Client: The target is pyrroline-5-carboxylate reductase from leotiomyceta, possibly just one domain: MTVIGQPNPPLKPEWNAFIHWIFSRCGSVVTLPPHAMDAATSLGGSGPALAALCMEGLADGGVAMGIPRVQANQMAAQVLKGTAALVQSGEHPAILREKVSTPGGCTIGGLLVLEEEGVRGKISRAVREATVVATELGKGKQGANGTRW

The starting design is a 92-residue minibinder: GLHISVYPVFPYGPDNPEDRREFARKFDEIIAKALEEFRELLDIVDANGDSVEDYEEKFEEIADEFAEDLKELAREYNVNLDGIIFILFLYE

In silico complex, binder last:
């Protein structure tokens, strides 16, 4: 995936189209206004750590219920990969969550635990806090090419 | 001229800092090459009074070369292009 910050002033249309076109050969392309770029960087940069923590939680639940650690890790990774692929193919994540929540099934029981504890709100807040930290670090440092490593 | 700063998002890039810097530098070179070829082709289109559609195959060659160069760079550093996120900043 490529996240393009819109330049100010705008590029000439032919240059904008070419840039979008060549990067679309390498994956999906998302264009954002300049004010959203810190949030995009935080979602992309901190998202892997947040996703890994969620994957550990899924695997821990599996281990607690009798799945060996290696297999629980493998299953948790496959669940995230398959779910991401469904959303990328056009499924809306809220509708996907509803489809797997069959009446009287185990999925709704687990989801209610997460809703009662406000887990969705905490995940969204983690991204917001990561963005605030990234914005403040950016004010203290100006990076050149490759300086974010 | 147009300048692009490209930042591959960790952890999807190379593991060590030296390889990450080298990957980023080589990526910038691949982009600069594609941009220069595009600029040269646009200059030819303008000089001849033609339209961009008359040169569609040549524009495709630039994009195909870019994609192949990036695939080769990814193989050199064991980078998985399916998972990687690039952040682009565009400058005049």
């Amino acid at each position: 995936m490529t996240v393009i910050g819109q330049p100010n002033p705008p590029l000439k249309p032919e240059w904008n189209a070419f840039i979008h076109w060549i990067f679309s050969r390498c994956g999906s392309v998302v264009t954002l206004p300049p004010h959203a770029m810190d949030a995009a960087t935080s979602l992309g940069g901190s998202g892997p750590a947040l996703a890994a923590l969620c994957m550990e939680g899924l695997a821990d639940g599996g281990v607690a219920m009798g799945i060996p650690r290696v297999q629980a890790n493998q299953m948790a990774a496959q669940v995230l990969k398959g779910t991401a692929a469904l959303v990328q193919s056009g499924e809306h994540p809220a509708i996907l969550r509803e489809k797997v929540s069959t009446p009287g099934g185990c999925t709704i029981g687990g989801l209610l635990v997460l809703e009662e504890e406000g887990v969705r709100g905490k995940i969204s807040r983690a991204v917001r806090e990561a963005t605030v930290v990234a914005t403040e670090l950016g004010k203290g440092k100006q990076g050149a090419n490759g300086t974010r490593w | 001229g147009l300048h692009i700063s490209v930042y591959p998002v960790f952890p999807y890039g190379p593991d060590n800092p030296e390889d990450r810097r080298e990957f980023a530098r080589k990526f910038d070179e691949i982009i600069a090459k594609a941009l220069e070829e595009f600029r040269e082709l646009l200059d030819i289109v303008d000089a001849n009074g033609d339209s961009v559609e008359d040169y569609e195959e040549k524009f495709e060659e630039i994009a195909d070369e870019f994609a192949e160069d990036l695939k080769e760079l990814a193989r050199e550093y064991n980078v998985n292009l399916d998972g990687i996120i690039f952040i682009l900043f565009l400058y005049e």

Where do they meet?

Consultant: The binder's second strand pairs with the target's opening strand, M1 to G5. Its two helices cover the target's helical stretch from E14 to C26, and a loop reaches target G44 and P48. All structures and outcomes here come from computation, with no experimental test behind them.

Client: Starting from that design as the running best, does P14A/F86W/F89D make it a weaker binder?

Consultant: Yes, it is predicted to be weaker. W86 preserves the backbone hydrogen bonds to target M1 and V3, and A14 gives up only a marginal contact. D89 hardly reaches target M37, which phenylalanine covers, so lost hydrophobic contact may contribute.

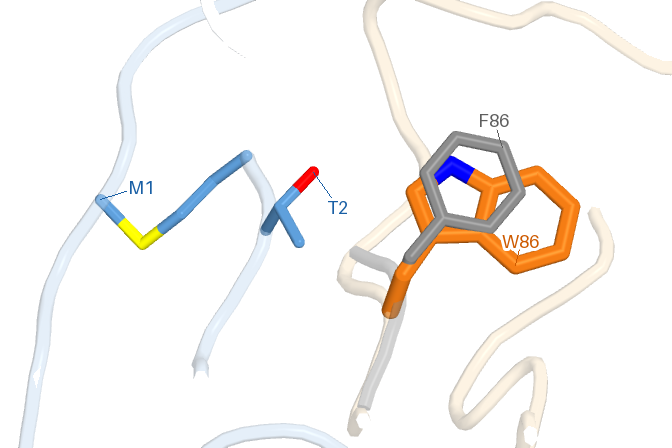
F86W beside target M1 and T2, with the old side chain gray, the new one orange and target residues blue. The close-ups each come from a single predicted structure, whose polar contacts are dashed; some don't hold up in repeat predictions, and the text doesn't count them.

Client: Relative to the running best, is V9Y/A24L/F38L tighter or looser?

Consultant: Looser, in the model. Loop residue Y9 trades target G44 for T41 and G45, while L24 stays off the interface. L38 keeps target W15 and F18 but loses E14, and the first helix sheds other contacts with target W15 and F23, suggesting a poorer fit.

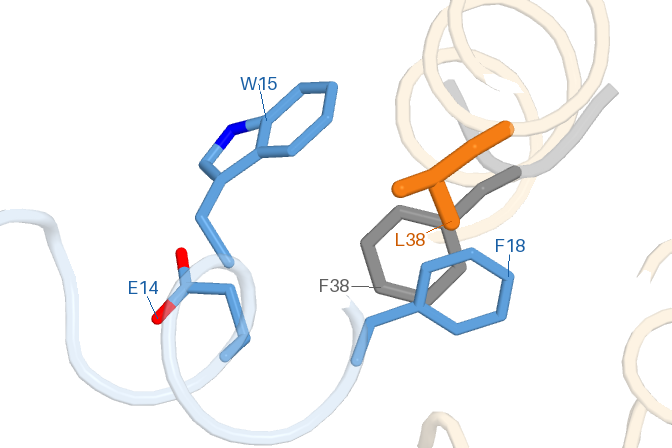
F38L with target E14, W15 and F18.

Client: What happens to binding with R20H/L81R/L90M?

Consultant: Predicted binding gets much weaker. H20 loses arginine's contact with target W149, R81 loses a faint one with C26, and the binder's loop lets go of target G44 and P48. M90 keeps leucine's partners and adds target L11, so the trouble may lie elsewhere.

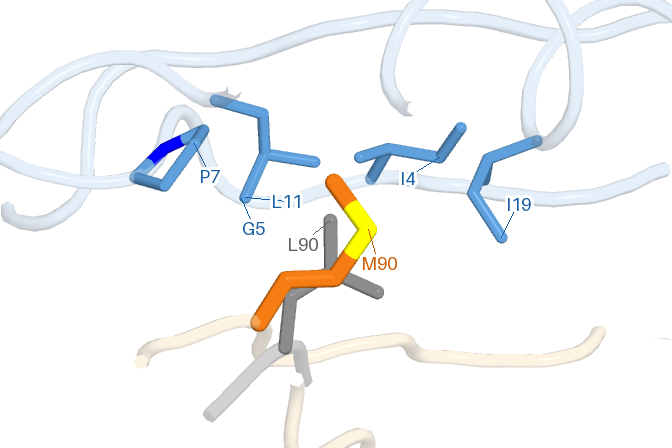
L90M among target I4, G5, P7, L11 and I19.

Client: Does I85A/F86D/L88R enhance binding?

Consultant: No, it sharply reduces predicted binding, and the model cannot place the binder reliably. All three lie in the pairing strand. Charges probably suit it poorly where F86 and L88 rest against target T2, I4 and F23.

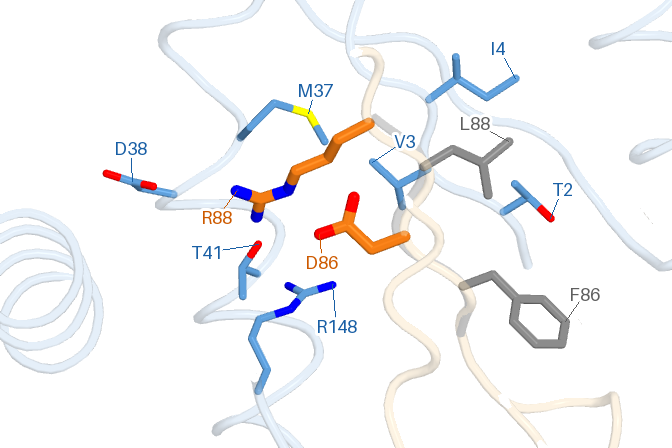
L88R and F86D laid onto the earlier design's pose, near target T2, V3 and I4.

Client: Would L2V/F38H/E92N be a gain or a loss?

Consultant: A predicted gain, and it becomes the running best. H38 still lies against target W15 and F18, and adds a hydrogen bond to E14's backbone that phenylalanine cannot make. Terminal N92 bonds to the backbone of target P9, while V2 keeps target L11 and W15 but drops I19. The new bonds may help, though no replacement is tested alone.

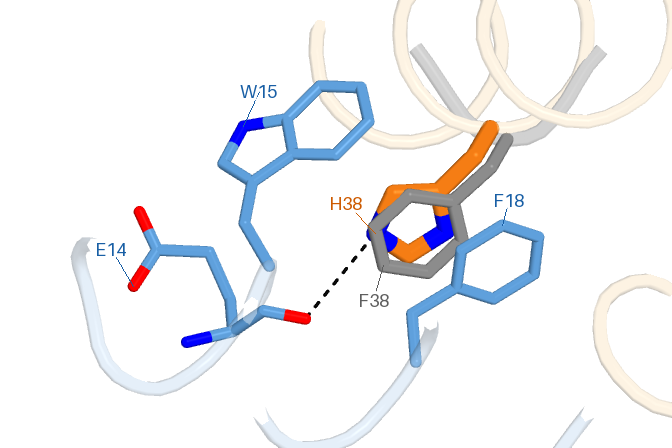
F38H beside target E14, W15 and F18.

Client: Does F27M/L88F/L90I weaken binding?

Consultant: Yes, greatly, by prediction. M27 leaves target F23, and both F88 and I90 lose target I4. The backbone bonds at binder position 88 survive, which suggests that strand pairing also needs well-fitting side chains.

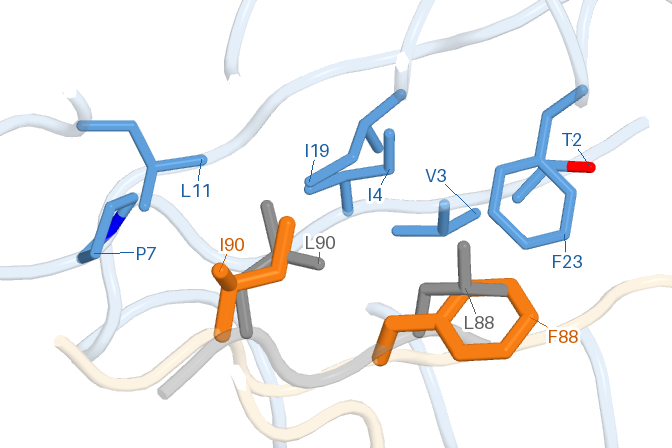
L88F and L90I around target I4, I19 and F23.

Client: Is I4V/H38Y/L90P tighter or looser than the running best?

Consultant: Neither; predicted affinity is about the same, so the running best stays. The binder's V4 only grazes target I19, and P90 loses target P7 and L11. Y38 keeps the hydrogen bond and also rests against target E14, perhaps offsetting those losses.

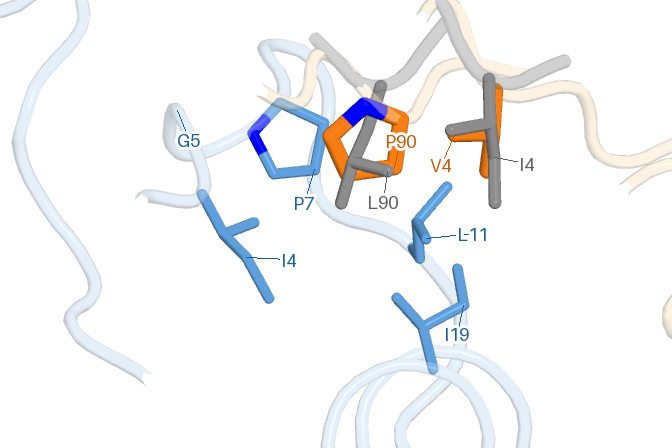
L90P and I4V near target I4, P7, L11 and I19.

Client: What happens if we go with V52Y/D64H/L88A?

Consultant: Predicted binding improves, and this is the new running best. Y52 reaches target E14, which valine does not, while H64 gives up a salt bridge to target R25. A88 loses target T2 and F23 but retains I4 and its backbone bonds. Neighboring I87 gains target A40 and T41, so a smaller side chain may let the strand settle better.

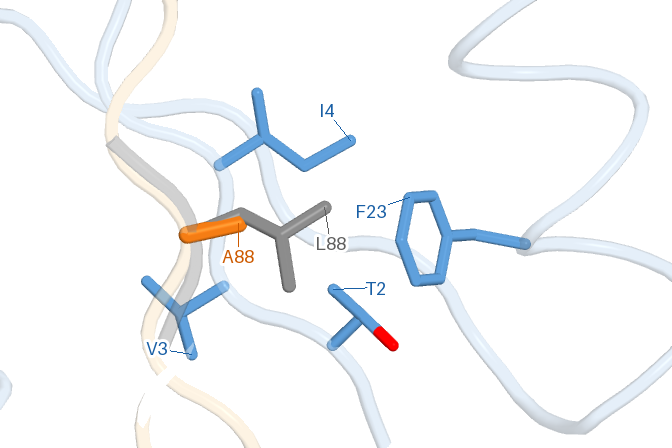
L88A with target T2, V3, I4 and F23.

Client: Does P11I/F66W/A67D enhance binding?

Consultant: No, the model has it reducing binding. I11 gains target P48, and D67 forms a salt bridge with target R25. But W66 shifts from target F23 and C26 toward W21 and R25, and the binder's F59 and E60 lose W21. The larger ring may unseat the second helix.

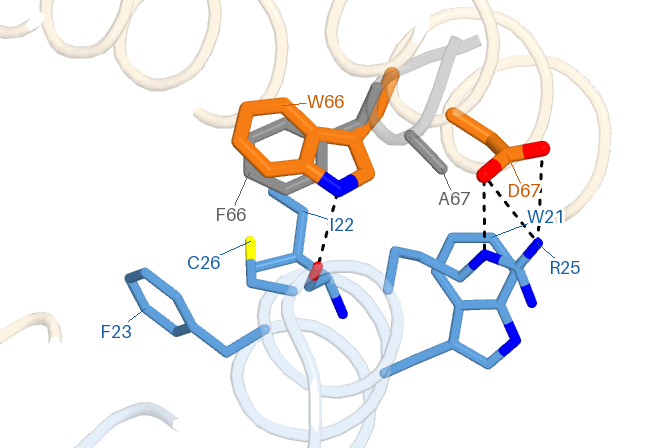
F66W and A67D facing target W21, I22, F23, R25 and C26.

Client: Is V2M/I85L/F86N a gain or a loss?

Consultant: A large predicted loss. M2 keeps valine's partners, and L85 remains marginal. N86 loses target T2 and the backbone bonds to M1 and V3. Those bonds need no particular side chain, so phenylalanine probably helps hold the strand in position.

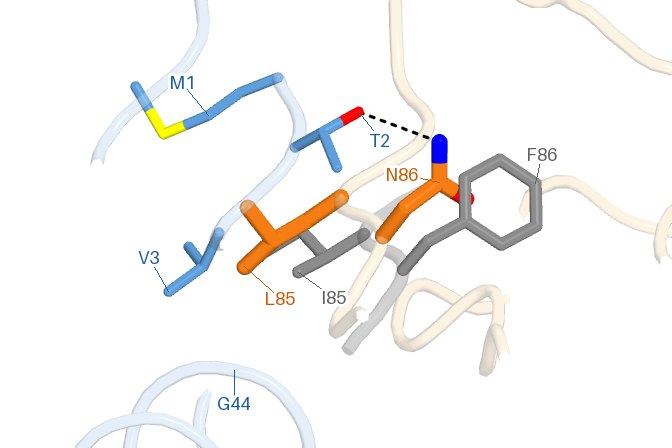
F86N and I85L beside target M1, T2, V3 and G44.

Client: Does F27R/L81A/F89H make this a weaker binder?

Consultant: Yes, much weaker in the prediction. R27 and A81 lose only faint contacts, and H89 still meets target M37, though I87 leaves target A40 and T41. That hardly explains so large a drop; removing hydrophobic side chains might disturb the binder's own core.

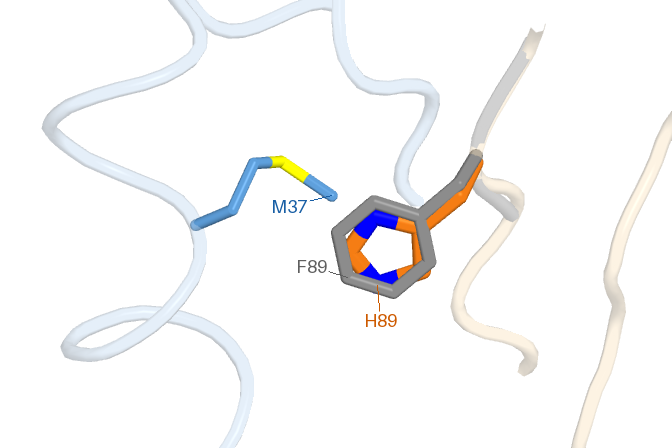
F89H beside target M37.

Client: Is R25M/Y52L/A88V tighter or looser than the running best?

Consultant: It is modelled as looser. The binder's residue 25 is off the interface either way, and L52 scarcely reaches target E14. V88 regains target T2 and F23, yet I87 loses target A40, again hinting that bulk at 88 shifts the strand.

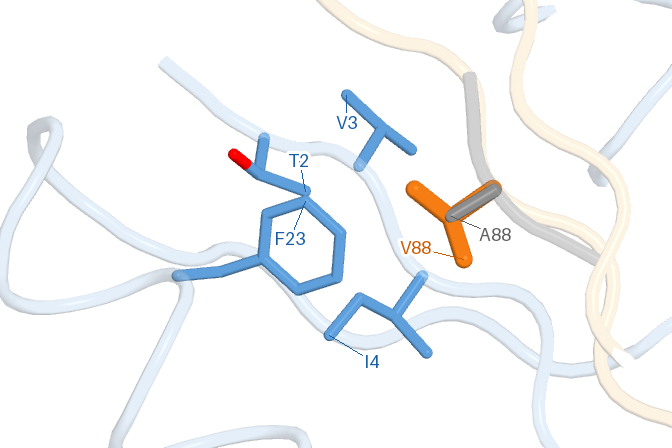
A88V with target T2, V3, I4 and F23.

Client: What does F59Y/A63Q/F86A do to binding?

Consultant: Binding is expected to get far weaker. Y59 adds target F18, and Q63 bonds to target W21's backbone, but E60 loses its salt bridge to target R25. A86 keeps the strand pairing without touching target T2. Either crowding at 63 or the missing ring at 86 could be responsible.

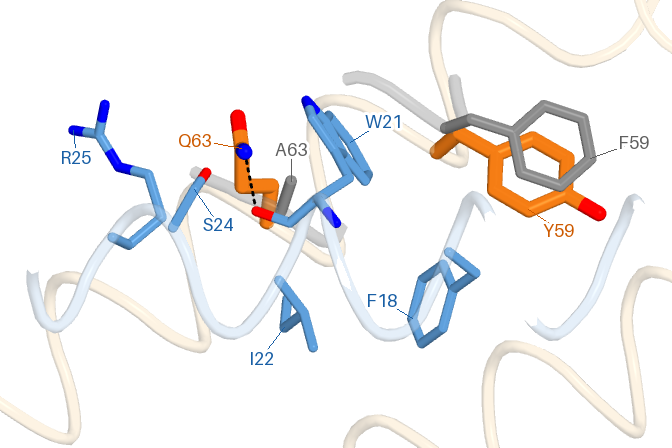
A63Q and F59Y near target F18, W21, I22 and R25.

Client: Does V2F/A63R/A67R enhance binding?

Consultant: No, predicted binding falls steeply. F2 adds target I19, but R63 loses target I22, and both arginines lie against target W21. The binder's F59 and E60 lose that tryptophan, and E60's salt bridge breaks. Bulk and positive charge near target R25 plausibly push the helix aside.

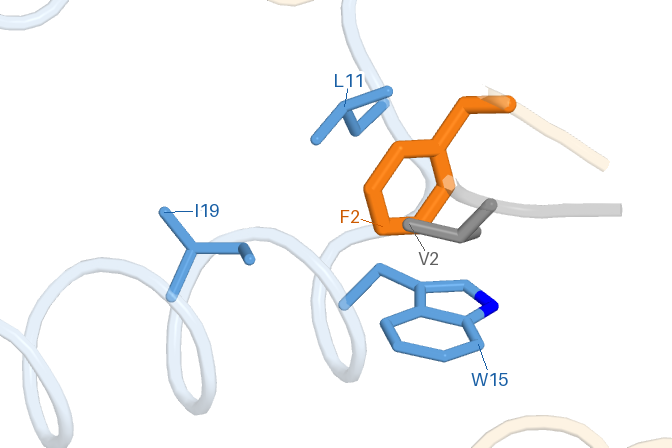
V2F with target L11, W15 and I19.

Client: Would A24Y/H38M/A63Y be a gain or a loss?

Consultant: A large loss, as computed. Y24 makes no lasting target contact, and M38 keeps target W15 and F18. Y63 trades target I22 for F18, with the same losses at binder F59 and E60 as in the previous step. Since tyrosine is uncharged, size at 63 looks like the shared problem.

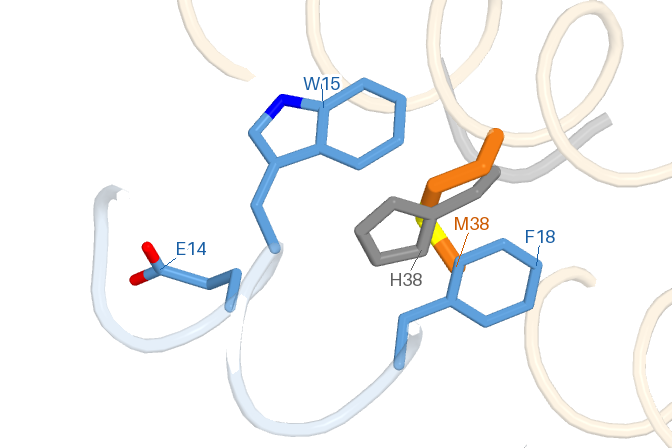
H38M beside target E14, W15 and F18.

Client: Does R21K/L70N/F86Y weaken binding?

Consultant: Yes, predicted binding is weaker. K21, like arginine, is off the interface, N70 still touches target C26, and Y86 keeps phenylalanine's contacts. I87 loses target A40, but the contacts offer no clear explanation.

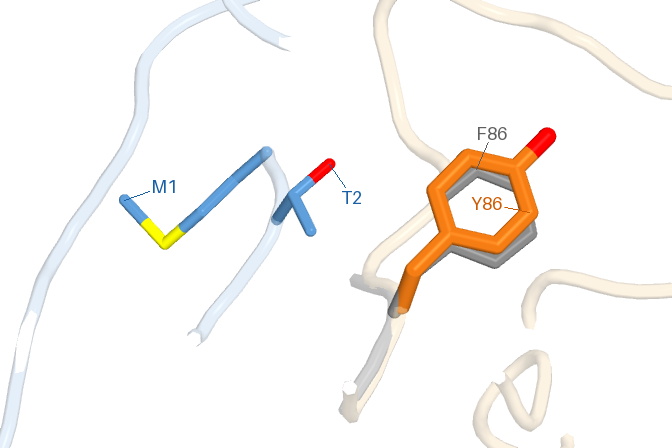
F86Y beside target M1 and T2.

Client: Is R39K/A88S/N92E tighter or looser than the running best?

Consultant: Looser, by prediction. K39 stays on target W15, while E92 loses the hydrogen bond to target P9. S88 adds a bond to target V3's backbone but loses I4, so smallness may not suffice there without a nonpolar surface.

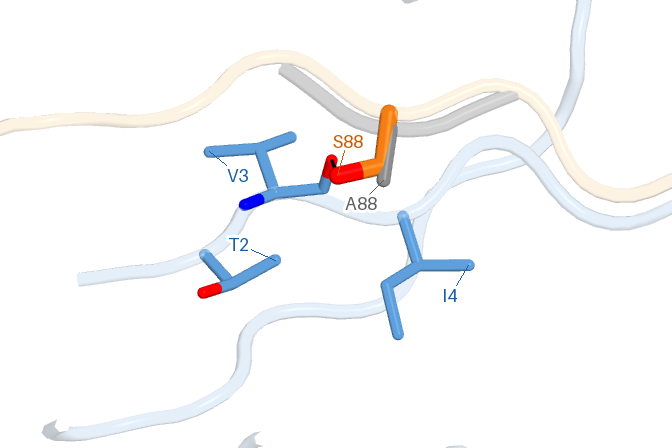
A88S with target T2, V3 and I4.

Client: What happens with Y7E/V9L/F89R?

Consultant: Predicted binding improves, making this the running best. R89 keeps target M37, probably through its hydrocarbon stem, and adds a salt bridge to D38. L9 extends valine's coverage of target G44 and G45 to T41, which E7 only brushes. Both gains make chemical sense, but their shares cannot be separated.

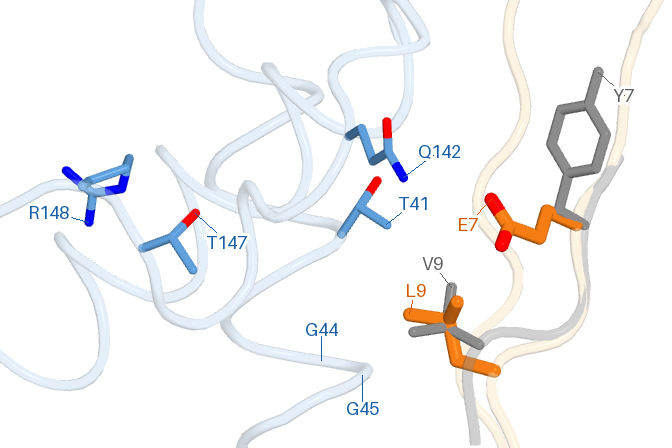
V9L and Y7E near target T41, G44, G45 and R148.

Client: Which design is best overall?

Consultant: That one, which carries L2V/F38H/E92N, V52Y/D64H/L88A and Y7E/V9L/F89R. It is predicted to bind far better than the start, with a confidently modelled interface: GVHISVEPLFPYGPDNPEDRREFARKFDEIIAKALEEHRELLDIVDANGDSYEDYEEKFEEIAHEFAEDLKELAREYNVNLDGIIFIARLYN

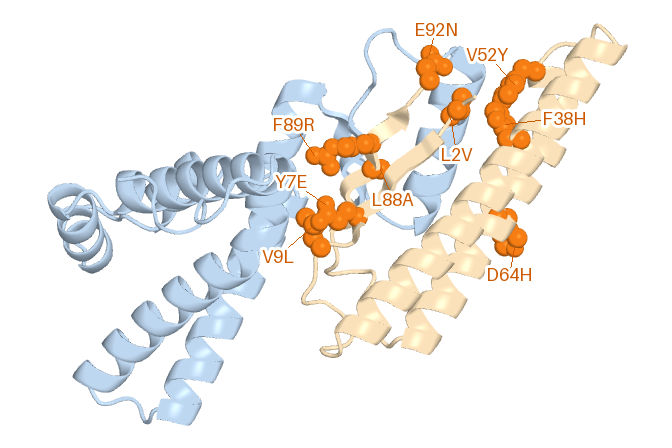
The final complex, with the target pale blue, the binder pale orange and side chains that differ from the start as orange spheres.

Client: So what does this target want from a binder?

Consultant: The predictions favor a strand paired with target M1, V3 and G5, carrying phenylalanine at binder position 86, alanine at 88 and leucine at 90. Arginine at 89 suits target M37 and D38, and loop leucine at 9 covers target T41, G44 and G45.

Target W15, F18, W21, I22 and F23 call for mostly nonpolar partners, including binder L35, F59, I62 and F66, with binder E60 facing target R25. Histidine at 38 fits against target W15 and F18, although its hydrogen bond comes and goes, and tyrosine at 52 reaches target E14.

The predictions argue against enlarging binder A63, replacing F86 or F27, putting bulk or polarity at 88, and placing an acid at 89. Because every step combines replacements, these preferences remain inferences, best supported where a pattern recurs.